Target, thioredoxin from *Conidiobolus coronatus* (possibly one domain of it): MIHEVTSEKEFNQTLQENETVIYDFSAEWCGPCRYIEPVVMELSEAYTDVKVYKLDVDKVSSVAESQRIRAMPTLKLYKNGQPVHEVIGPDQKAIENLFHN

Starting binder, a nanobody, with residues numbered sequentially along the chain: QVQLQESGGGLVQAGGSLRLSCAASGNTFGINVMGWYRQAPGKERELVASITSEGDTVYADSVKGRFTISRDNAKNTVYLQMNSLKPEDTAVYYCAATRLYLTRAAWADPDLYDYWGQGTQVTVSS

Here is the predicted structure of the unmutated complex.
Amino acid sequence: MIHEVTSEKEFNQTLQENETVIYDFSAEWCGPCRYIEPVVMELSEAYTDVKVYKLDVDKVSSVAESQRIRAMPTLKLYKNGQPVHEVIGPDQKAIENLFHN
Amino acid sequence: QVQLQESGGGLVQAGGSLRLSCAASGNTFGINVMGWYRQAPGKERELVASITSEGDTVYADSVKGRFTISRDNAKNTVYLQMNSLKPEDTAVYYCAATRLYLTRAAWADPDLYDYWGQGTQVTVSS
């Protein structure tokens, strides 16, 4: 199960605590977000060096703004607290490739 | 590729009504947001209304209560019912579409729409 981050403080802490992080930025009303959720879960279990979190852009709008999230789902890869790659939209192959990097 | 074809524009007196249609053709799978922008002479293109495949809508403040956007997913067609038209509604109206599922903050950014129609003129005489 992917842990949902519910505050800006927690968001910053996850990036400080983990070398490689992927965030799934989504909303409850986003059908495409629900469509890719099982794929992201499966990948998070296969790539144990990558910590995977999710964040609701409506519940934590300050993080959605600071991370410039404009479409959903957006998966962003962070290494040592810095954004290095992202996938916008429910492209399963691109999402799989994100975990490989 | 996706092609968007607008229809329904024309000349109307103030207080009148028009209904615009925009049909999408080509590779339409996965188009999530469709909508209408307008551009008056000398002005920037601005959002009028947008609608998702699930029926969520956004309207510009200037048209709320007067315009209604609707969508027929089976026909890949979006409609704009324009009532109580004013001379300031005079513009070229463009249909736009994207495969992105936009956040609410992003609906008014034309750079996020991938597909555009050629436009239809709406002229509202006083």
């Amino acid at each position: 199960m992917i842990h949902e981050v519910t505050s800006e403080k927690e968001f910053n802490q996850t990036l400080q605590e983990n070398e490689t992080v992927i965030y799934d930025f989504s909303a409850e009303w986003c059908g495409p977000c629900r469509y890719i959720e099982p794929v992201v879960m499966e990948l998070s279990e296969a790539y144990t060096d990558v910590k995977v979190y999710k964040l609701d852009v409506d519940k934590v709008s300050s993080v959605a703004e600071s991370q410039r999230i404009r479409a959903m789902p957006t998966l962003k890869l962070y290494k040592n607290g810095q954004p290095v790659h992202e996938v916008i939209g429910p492209d399963q192959k691109a999402i799989e490739n994100l975990f490989h990097n | 590729q996706v092609q968007l074809q607008e229809s329904g524009g024309g000349l109307v007196q103030a207080g009148g009504s028009l209904r615009l249609s925009c049909a999408a053709s080509g590779n339409t799978f996965g188009i999530n947001v469709m909508g209408w922008y307008r551009q008056a002479p000398g002005k920037e293109r601005e959002l009028v209304a947008s609608i998702t495949s699930e029926g969520d809508t956004v309207y510009a403040d200037s048209v709320k209560g007067r315009f209604t956007i609707s969508r027929d997913n089976a026909k890949n067609t979006v409609y704009l019912q324009m009532n109580s038209l004013k001379p300031e509604d005079t513009a070229v109206y463009y249909c736009a579409a994207t495969r992105l599922y936009l956040t609410r903050a992003a609906w008014a950014d034309p750079d996020l729409y991938d597909y555009w129609g050629q436009g239809t003129q709406v002229t509202v005489s006083s």

Every structure and every effect described here was computed by a model, and none has been measured in the laboratory.

## p.Leu102Tyr

Relative to the running best, here the starting nanobody, p.Leu102Tyr was predicted to weaken the association with the target greatly. The running best was retained. Leu102 lies in CDR3, the longest of the binder's variable loops, where it made only light contact with the target's Trp29, Arg70, Ala71 and Met72. With tyrosine in its place, the model could not settle on a reliable placement of the binder, so no new contacts could be read. Tyrosine is larger than leucine and carries a polar hydroxyl, and a likely explanation is that this position had little room for either.

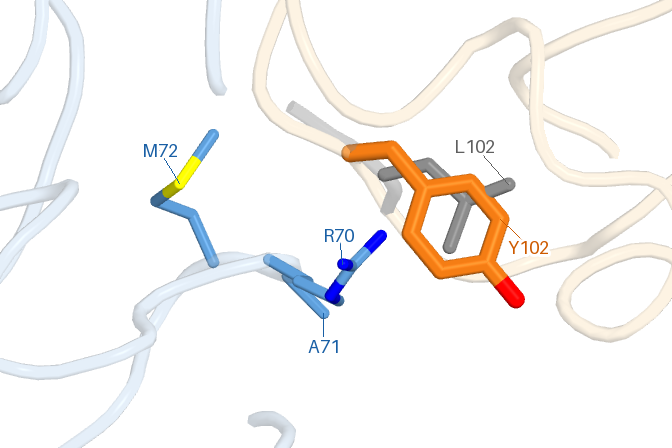
Close-up of p.Leu102Tyr with target residues Arg70, Ala71 and Met72; the old side chain is gray, the new one orange and the target's residues blue. Dashes in these pictures mark polar contacts in a single prediction; the discussion ignores those that don't recur across predictions.

## p.Thr28Ile and p.Tyr101Met

The p.Thr28Ile and p.Tyr101Met variant, set against the running best, was predicted to be a stronger binder of the target, and it became the new running best. Residue 28, in CDR1, had no steady contact with the target as threonine and gained none as isoleucine. Residue 101, in CDR3, lay against the target's Trp29, Cys30, Pro32 and Met72, and its backbone hydrogen-bonded to the backbone of Met72. Methionine kept all of this. The one recorded gain was elsewhere: the binder's Glu54, in CDR2, formed a salt bridge with the target's Arg34. That pairing of opposite charges may have contributed, but the contacts do not show which mutation was responsible for the gain.

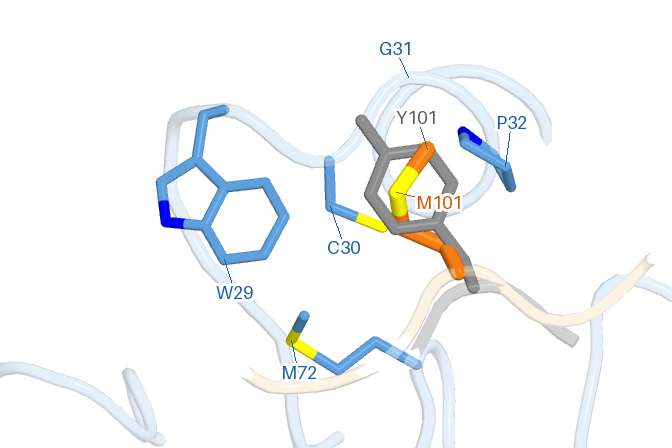
Close-up of p.Tyr101Met with target residues Trp29, Cys30, Gly31, Pro32 and Met72.

## p.Met101Phe and p.Leu102Met

Swapping in p.Met101Phe and p.Leu102Met was predicted to leave the binder a much weaker binder of the target, so neither mutation was kept. In the running best, Met101 filled the surface formed by the target's Trp29, Cys30, Pro32 and Met72, while the neighboring Leu102 brushed Trp29, Arg70, Ala71 and Met72. The variant had no trustworthy modeled pose, and the fate of these contacts is therefore unknown. Both replacements are hydrophobic, so a loss of greasy character cannot be the reason. Altered side-chain shape at two adjacent positions is a possible one, though the two mutations cannot be separated.

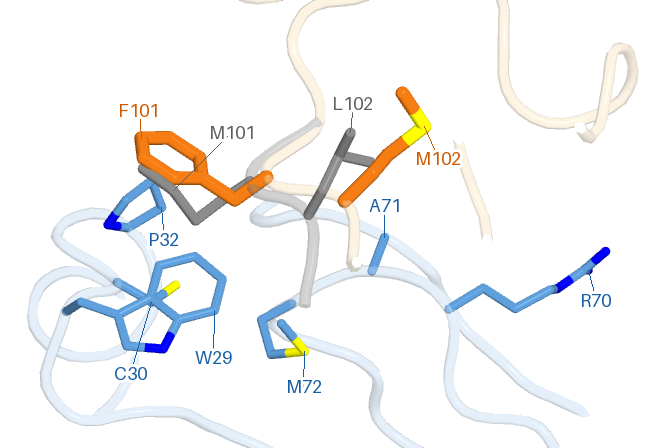
Close-up of p.Met101Phe and p.Leu102Met with target residues Trp29, Cys30, Pro32, Arg70, Ala71 and Met72.

## p.Leu102Arg and p.Leu112Ile

The effect of p.Leu102Arg and p.Leu112Ile on target engagement was a large predicted reduction relative to the running best, which stayed as it was. Both positions are in CDR3. Leu102 touched the target lightly around Arg70 and its neighbors, and Leu112 rested on Arg70 itself. The model gave no dependable position for either new side chain. Arginine at 102 would have placed a positive charge near the target's own positively charged Arg70, and repulsion between them may have been part of the problem. The contribution of the milder leucine-to-isoleucine change could not be isolated.

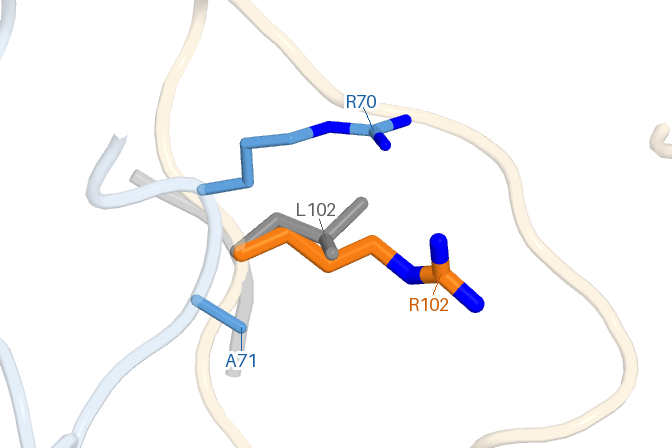
Close-up of p.Leu102Arg with target residues Arg70 and Ala71.

## p.Asn32Ile and p.Arg104Trp

When p.Asn32Ile and p.Arg104Trp were modeled together, the complex with the target was predicted to be strongly destabilized, and the running best was unchanged. Asn32, in CDR1, grazed the target's Pro32. Arg104, in CDR3, lay along the target's Trp29, where the flexible, charged arginine chain could cover the aromatic ring. After the substitutions the binding pose was no longer well defined. Tryptophan could in principle also pack against Trp29, but it is bulkier than arginine and has no charge; either difference may have mattered, as may the change at position 32.

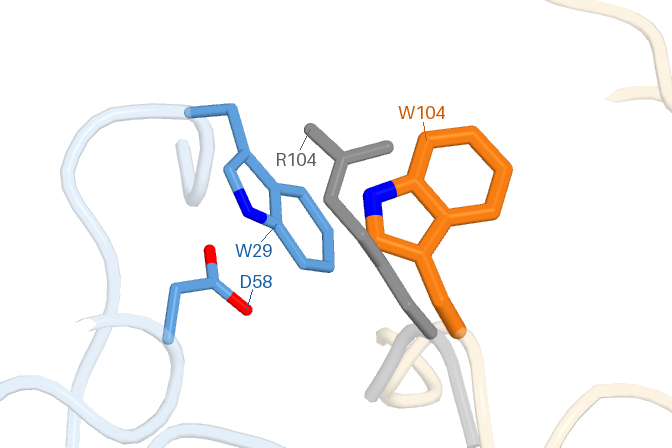
Close-up of p.Arg104Trp with target residues Trp29 and Asp58.

## p.Leu100Met and p.Arg104Tyr

There was reason to expect that p.Leu100Met and p.Arg104Tyr would make binding to the target much weaker, and the pair was set aside. Leu100, at the start of the CDR3 contact region, sat on the target's small Ala71, and Arg104 again covered Trp29. No usable arrangement of the new side chains emerged. Methionine is hydrophobic like leucine, whereas tyrosine removes the positive charge at 104. The loss of that charge is the more conspicuous chemical change, but the pair does not prove that it drove the result.

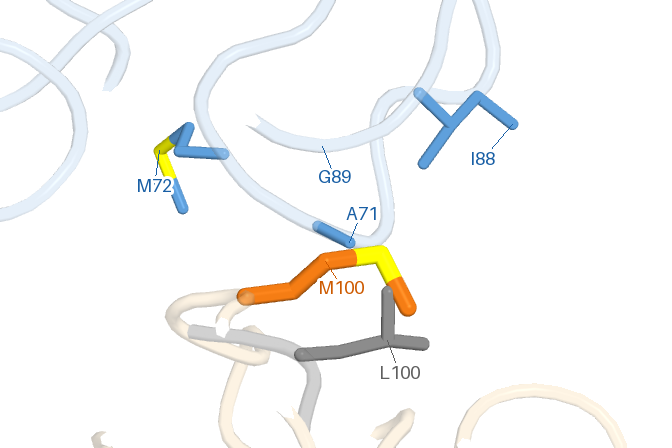
Close-up of p.Leu100Met with target residues Ala71, Met72, Ile88 and Gly89.

## p.Asn32Met and p.Glu54Tyr

Relative to the running best, p.Asn32Met and p.Glu54Tyr were predicted to leave the association with the target about the same. The running best was kept. In CDR1, Met32 settled on the target's Pro32, which Asn32 had only grazed. In CDR2, Glu54 had formed a salt bridge with the target's Arg34; Tyr54 gave this up and lay against Gly31 and Pro32 instead. The binder's Thr103 also lost the hydrogen bond from its side chain to the backbone of Arg70. Added nonpolar contact may have offset the lost polar ones.

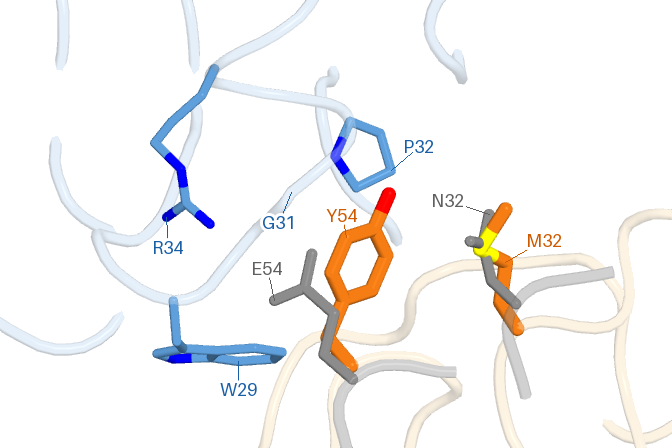
Close-up of p.Asn32Met and p.Glu54Tyr with target residues Trp29, Gly31, Pro32 and Arg34.

## p.Met101Trp and p.Arg104Ile

The p.Met101Trp and p.Arg104Ile variant, set against the running best, was predicted to be a far weaker binder of the target, and it was not carried forward. Met101 had been in contact with the target's Trp29, Cys30, Pro32 and Met72, with Arg104 also on Trp29. Confidence in the modeled pose was lost, and the new contacts remain unknown. Tryptophan is much bulkier than methionine, and isoleucine lacks arginine's charge and length. Either could have upset the loop, and the variant does not distinguish them.

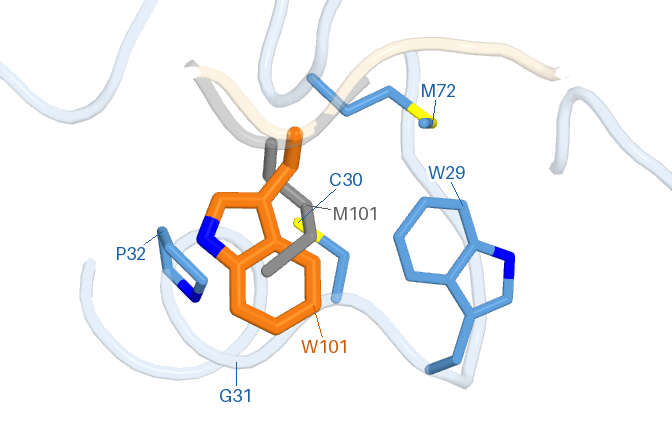
Close-up of p.Met101Trp with target residues Trp29, Cys30, Gly31, Pro32 and Met72.

## p.Thr98Ile and p.Met101Tyr

Swapping in p.Thr98Ile and p.Met101Tyr was predicted to leave a much weaker binder of the target, and the running best stood. Tyr101 was the residue of the starting design, where it had made the same listed contacts as Met101. Thr98, in CDR3, had no steady contact with the target. Neither new side chain could be placed with confidence. Since tyrosine had been accommodated at 101 before, the exchange of a polar threonine for a hydrophobic isoleucine at 98 is a reasonable suspect, but the contacts do not settle the matter.

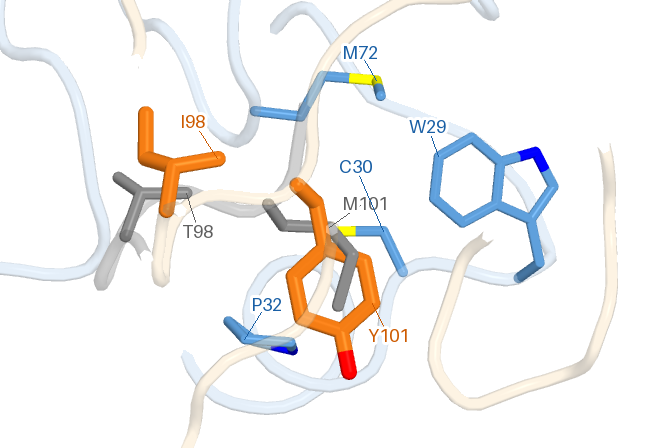
Close-up of p.Met101Tyr and p.Thr98Ile with target residues Trp29, Cys30, Pro32 and Met72.

## p.Thr103Asp

The effect of p.Thr103Asp on target engagement was a large predicted reduction relative to the running best, which was retained. Thr103, in CDR3, was among the best-connected residues of the binder. It touched the target's Ile69, Arg70 and Met72, and both its backbone and its side chain hydrogen-bonded to the backbone of Arg70. Aspartate left the model without a clear pose. Its negative charge might have been expected to suit Arg70, but it is poorly matched to the hydrophobic Ile69 and Met72, which may explain the loss.

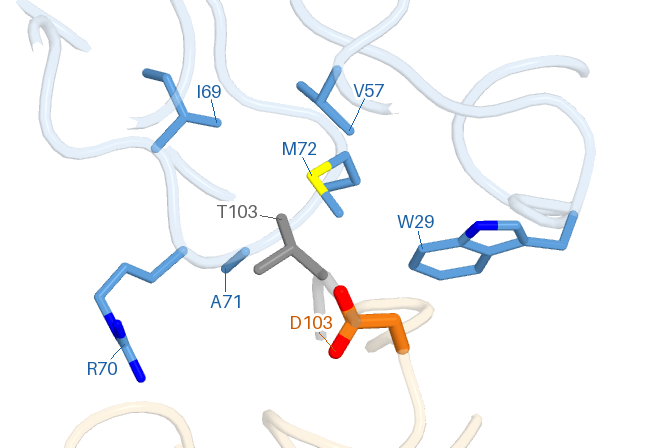
Close-up of p.Thr103Asp with target residues Trp29, Val57, Ile69, Arg70, Ala71 and Met72.

## p.Ala106Pro

When p.Ala106Pro was modeled, the complex with the target was predicted to be strongly destabilized, and alanine was kept. Ala106, in CDR3, made a small nonpolar contact with the target's Arg70. The proline variant gave no pose from which contacts could be trusted. Proline is larger than alanine and its ring stiffens the backbone, so the loop may have been unable to keep the shape that the interface needed.

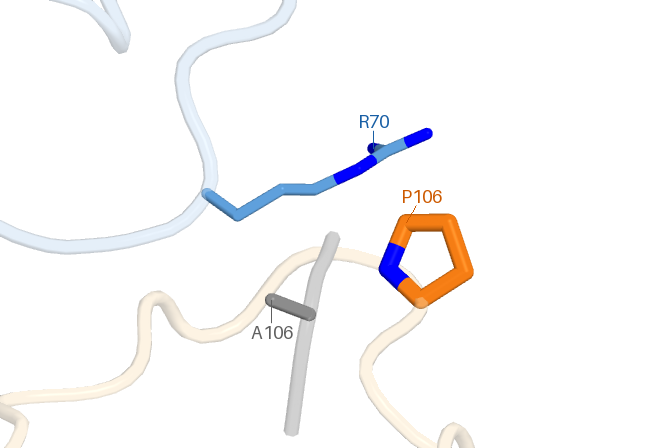
Close-up of p.Ala106Pro with target residue Arg70, the variant being laid onto the earlier design's pose.

## p.Thr52Val and p.Ala108Ser

There was reason to expect that p.Thr52Val and p.Ala108Ser would make binding to the target stronger, and the pair was carried into a new running best. Thr52, in CDR2, had made no steady contact, whereas Val52 packed against the target's Trp29. Residue 108, in CDR3, had no steady contact before or after. The side-chain hydrogen bond from Thr103 to the backbone of Arg70 was lost. Valine's nonpolar surface suits an aromatic neighbor better than threonine's hydroxyl does, which fits the gain, although the contribution of Ser108 was not isolated.

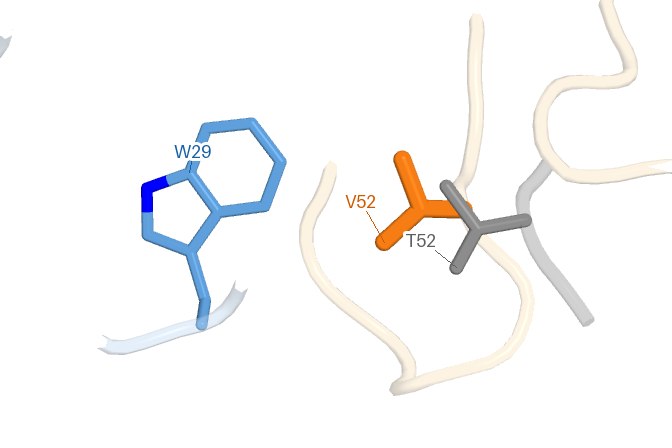
Close-up of p.Thr52Val with target residue Trp29.

## p.Leu100Ala and p.Met101Tyr

Relative to the running best, p.Leu100Ala and p.Met101Tyr were predicted to weaken the association with the target, and both were dropped. Leu100 had packed on the target's Ala71; the shorter Ala100 made no steady contact. Tyr101 kept Trp29, Cys30 and Pro32 and the backbone hydrogen bond to Met72, but no longer packed on the Met72 side of the site. The smaller hydrophobic surface is a likely reason, with both positions implicated.

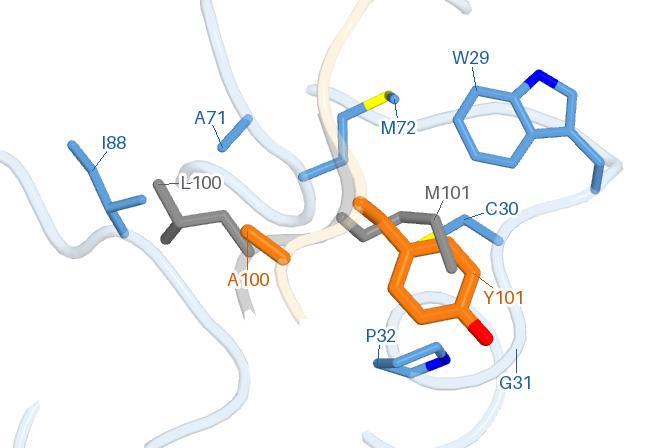
Close-up of p.Leu100Ala and p.Met101Tyr with target residues Trp29, Cys30, Gly31, Pro32, Ala71, Met72 and Ile88.

## p.Trp107Arg

The p.Trp107Arg variant, set against the running best, was predicted to be a far stronger binder of the target, and it became the new running best. Trp107, in CDR3, had packed on the target's Trp29, while Arg107 hardly met it. Direct contact therefore does not explain the gain. Arginine brings a positive charge and much greater polarity, which may suit this position better than a large aromatic ring, but no charged partner on the target was seen.

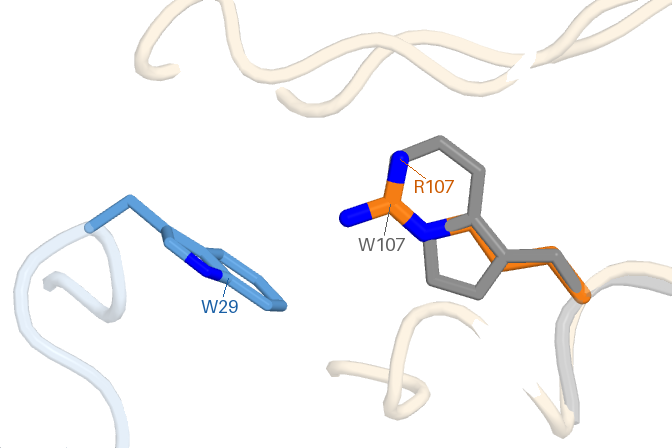
Close-up of p.Trp107Arg with target residue Trp29.

## p.Arg107Met

Swapping in p.Arg107Met was predicted to leave a weaker binder of the target, so Arg107 was retained. Met107 packed on the target's Trp29 more fully than arginine had, yet this did not help. Like the tryptophan once found here, methionine is uncharged and largely nonpolar. The charge and polarity of arginine may thus be worth more at 107 than contact with Trp29, though the contacts do not show how.

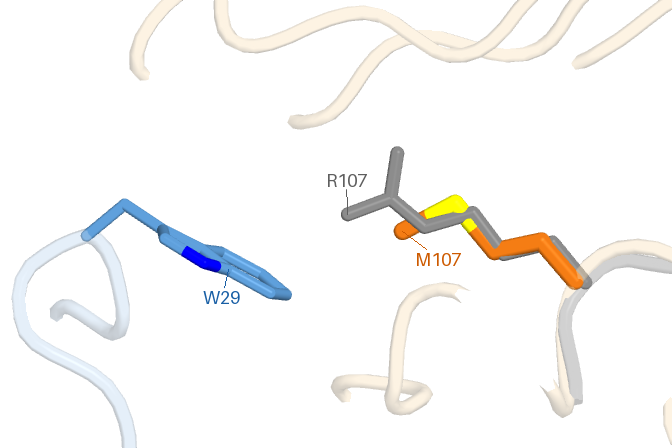
Close-up of p.Arg107Met with target residue Trp29.

## p.Asp56Asn and p.Met101Tyr

The effect of p.Asp56Asn and p.Met101Tyr on target engagement was predicted to be negligible, about level with the running best, which was kept. In CDR2, Asn56 held the same contact with the target's Trp29 as Asp56. Tyr101 preserved the contacts of Met101 and added a side-chain hydrogen bond to the backbone of Trp29. Thr103 also reached Val57. Against this, Glu54 lost a hydrogen bond to the backbone of Gly31, and Arg104 lost a salt bridge with Asp58. These gains and losses may have balanced.

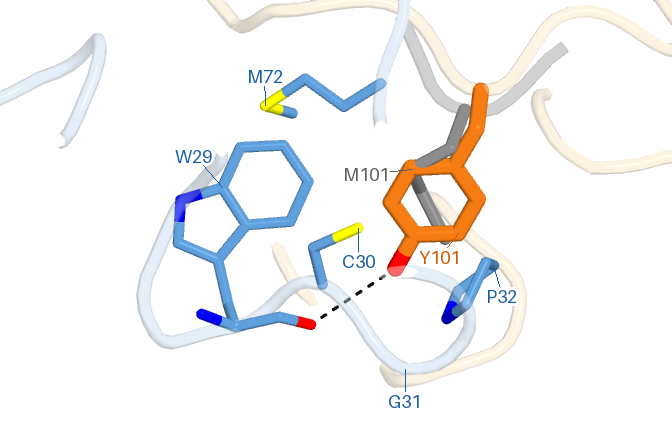
Close-up of p.Met101Tyr with target residues Trp29, Cys30, Gly31, Pro32 and Met72.

## p.Val52Thr and p.Met101Phe

When p.Val52Thr and p.Met101Phe were modeled, the complex with the target was predicted to be destabilized, and the running best was unchanged. Thr52 made only slight contact with the target's Trp29, where Val52 had packed firmly. Phe101 kept every listed contact of Met101. The reduced nonpolar contact at 52 is the visible difference and may account for the loss, but a cost from phenylalanine cannot be excluded.

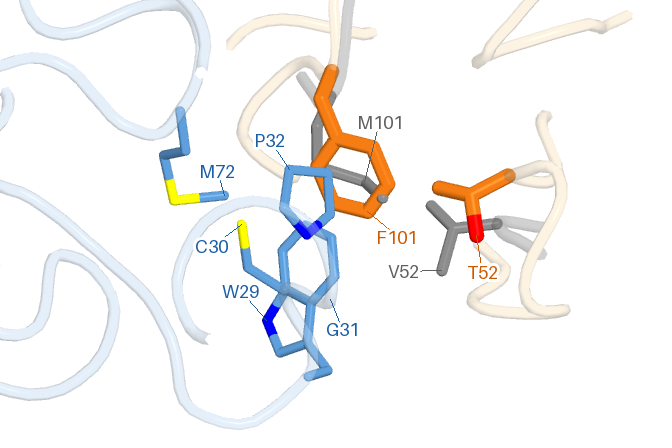
Close-up of p.Val52Thr and p.Met101Phe with target residues Trp29, Cys30, Gly31, Pro32 and Met72.

## Final design

The best design overall carried p.Thr28Ile, p.Thr52Val, p.Tyr101Met, p.Trp107Arg and p.Ala108Ser, and was predicted to bind far more strongly than the starting nanobody: QVQLQESGGGLVQAGGSLRLSCAASGNIFGINVMGWYRQAPGKERELVASIVSEGDTVYADSVKGRFTISRDNAKNTVYLQMNSLKPEDTAVYYCAATRLMLTRAARSDPDLYDYWGQGTQVTVSS

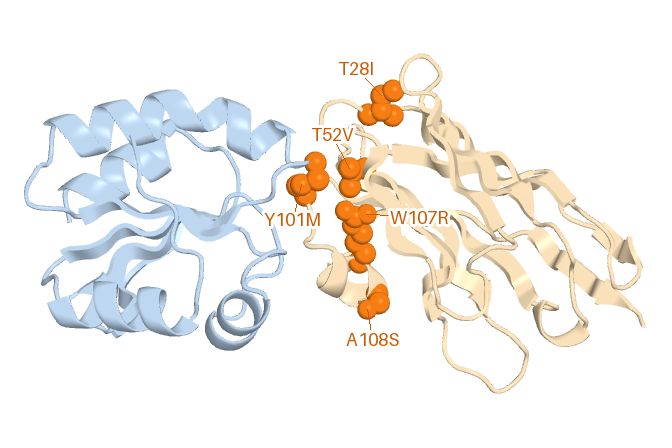
The whole final complex, with the target pale blue, the binder pale orange and the side chains that differ from the start shown as orange spheres.

## What this target favors in a binder

The predictions favored a CDR3 loop laid across the target's Trp29, Cys30, Pro32 and the Ile69 to Met72 stretch, with CDR2 supporting it at Trp29 and Gly31.

At 101, methionine served well and tyrosine could be comparable; phenylalanine and tryptophan appeared only in weaker variants, always with a second mutation. At 100 and 102, leucine was favored. Tyrosine alone was enough to disrupt 102, while the evidence against the other replacements came from pairs. At 103, a small, polar, uncharged threonine was favored over aspartate, and at 106 a compact alanine over proline.

Arginine was favored at 104, where it packed on Trp29 and could pair with Asp58, although every replacement was tested alongside another change. At 107, the evidence for arginine was cleaner: tryptophan and methionine were each predicted to be worse in single comparisons, despite touching Trp29 more. At 52, a small nonpolar valine was favored over threonine, again from paired mutations. Positions 32, 54 and 56 seemed more forgiving, since Met32 with Tyr54, and Asn56 with Tyr101, roughly held the predicted affinity.

The predictions thus advise against bulk or charge at 102, a negative charge at 103, a rigid residue at 106, and trading away Arg107 merely to gain contact with Trp29.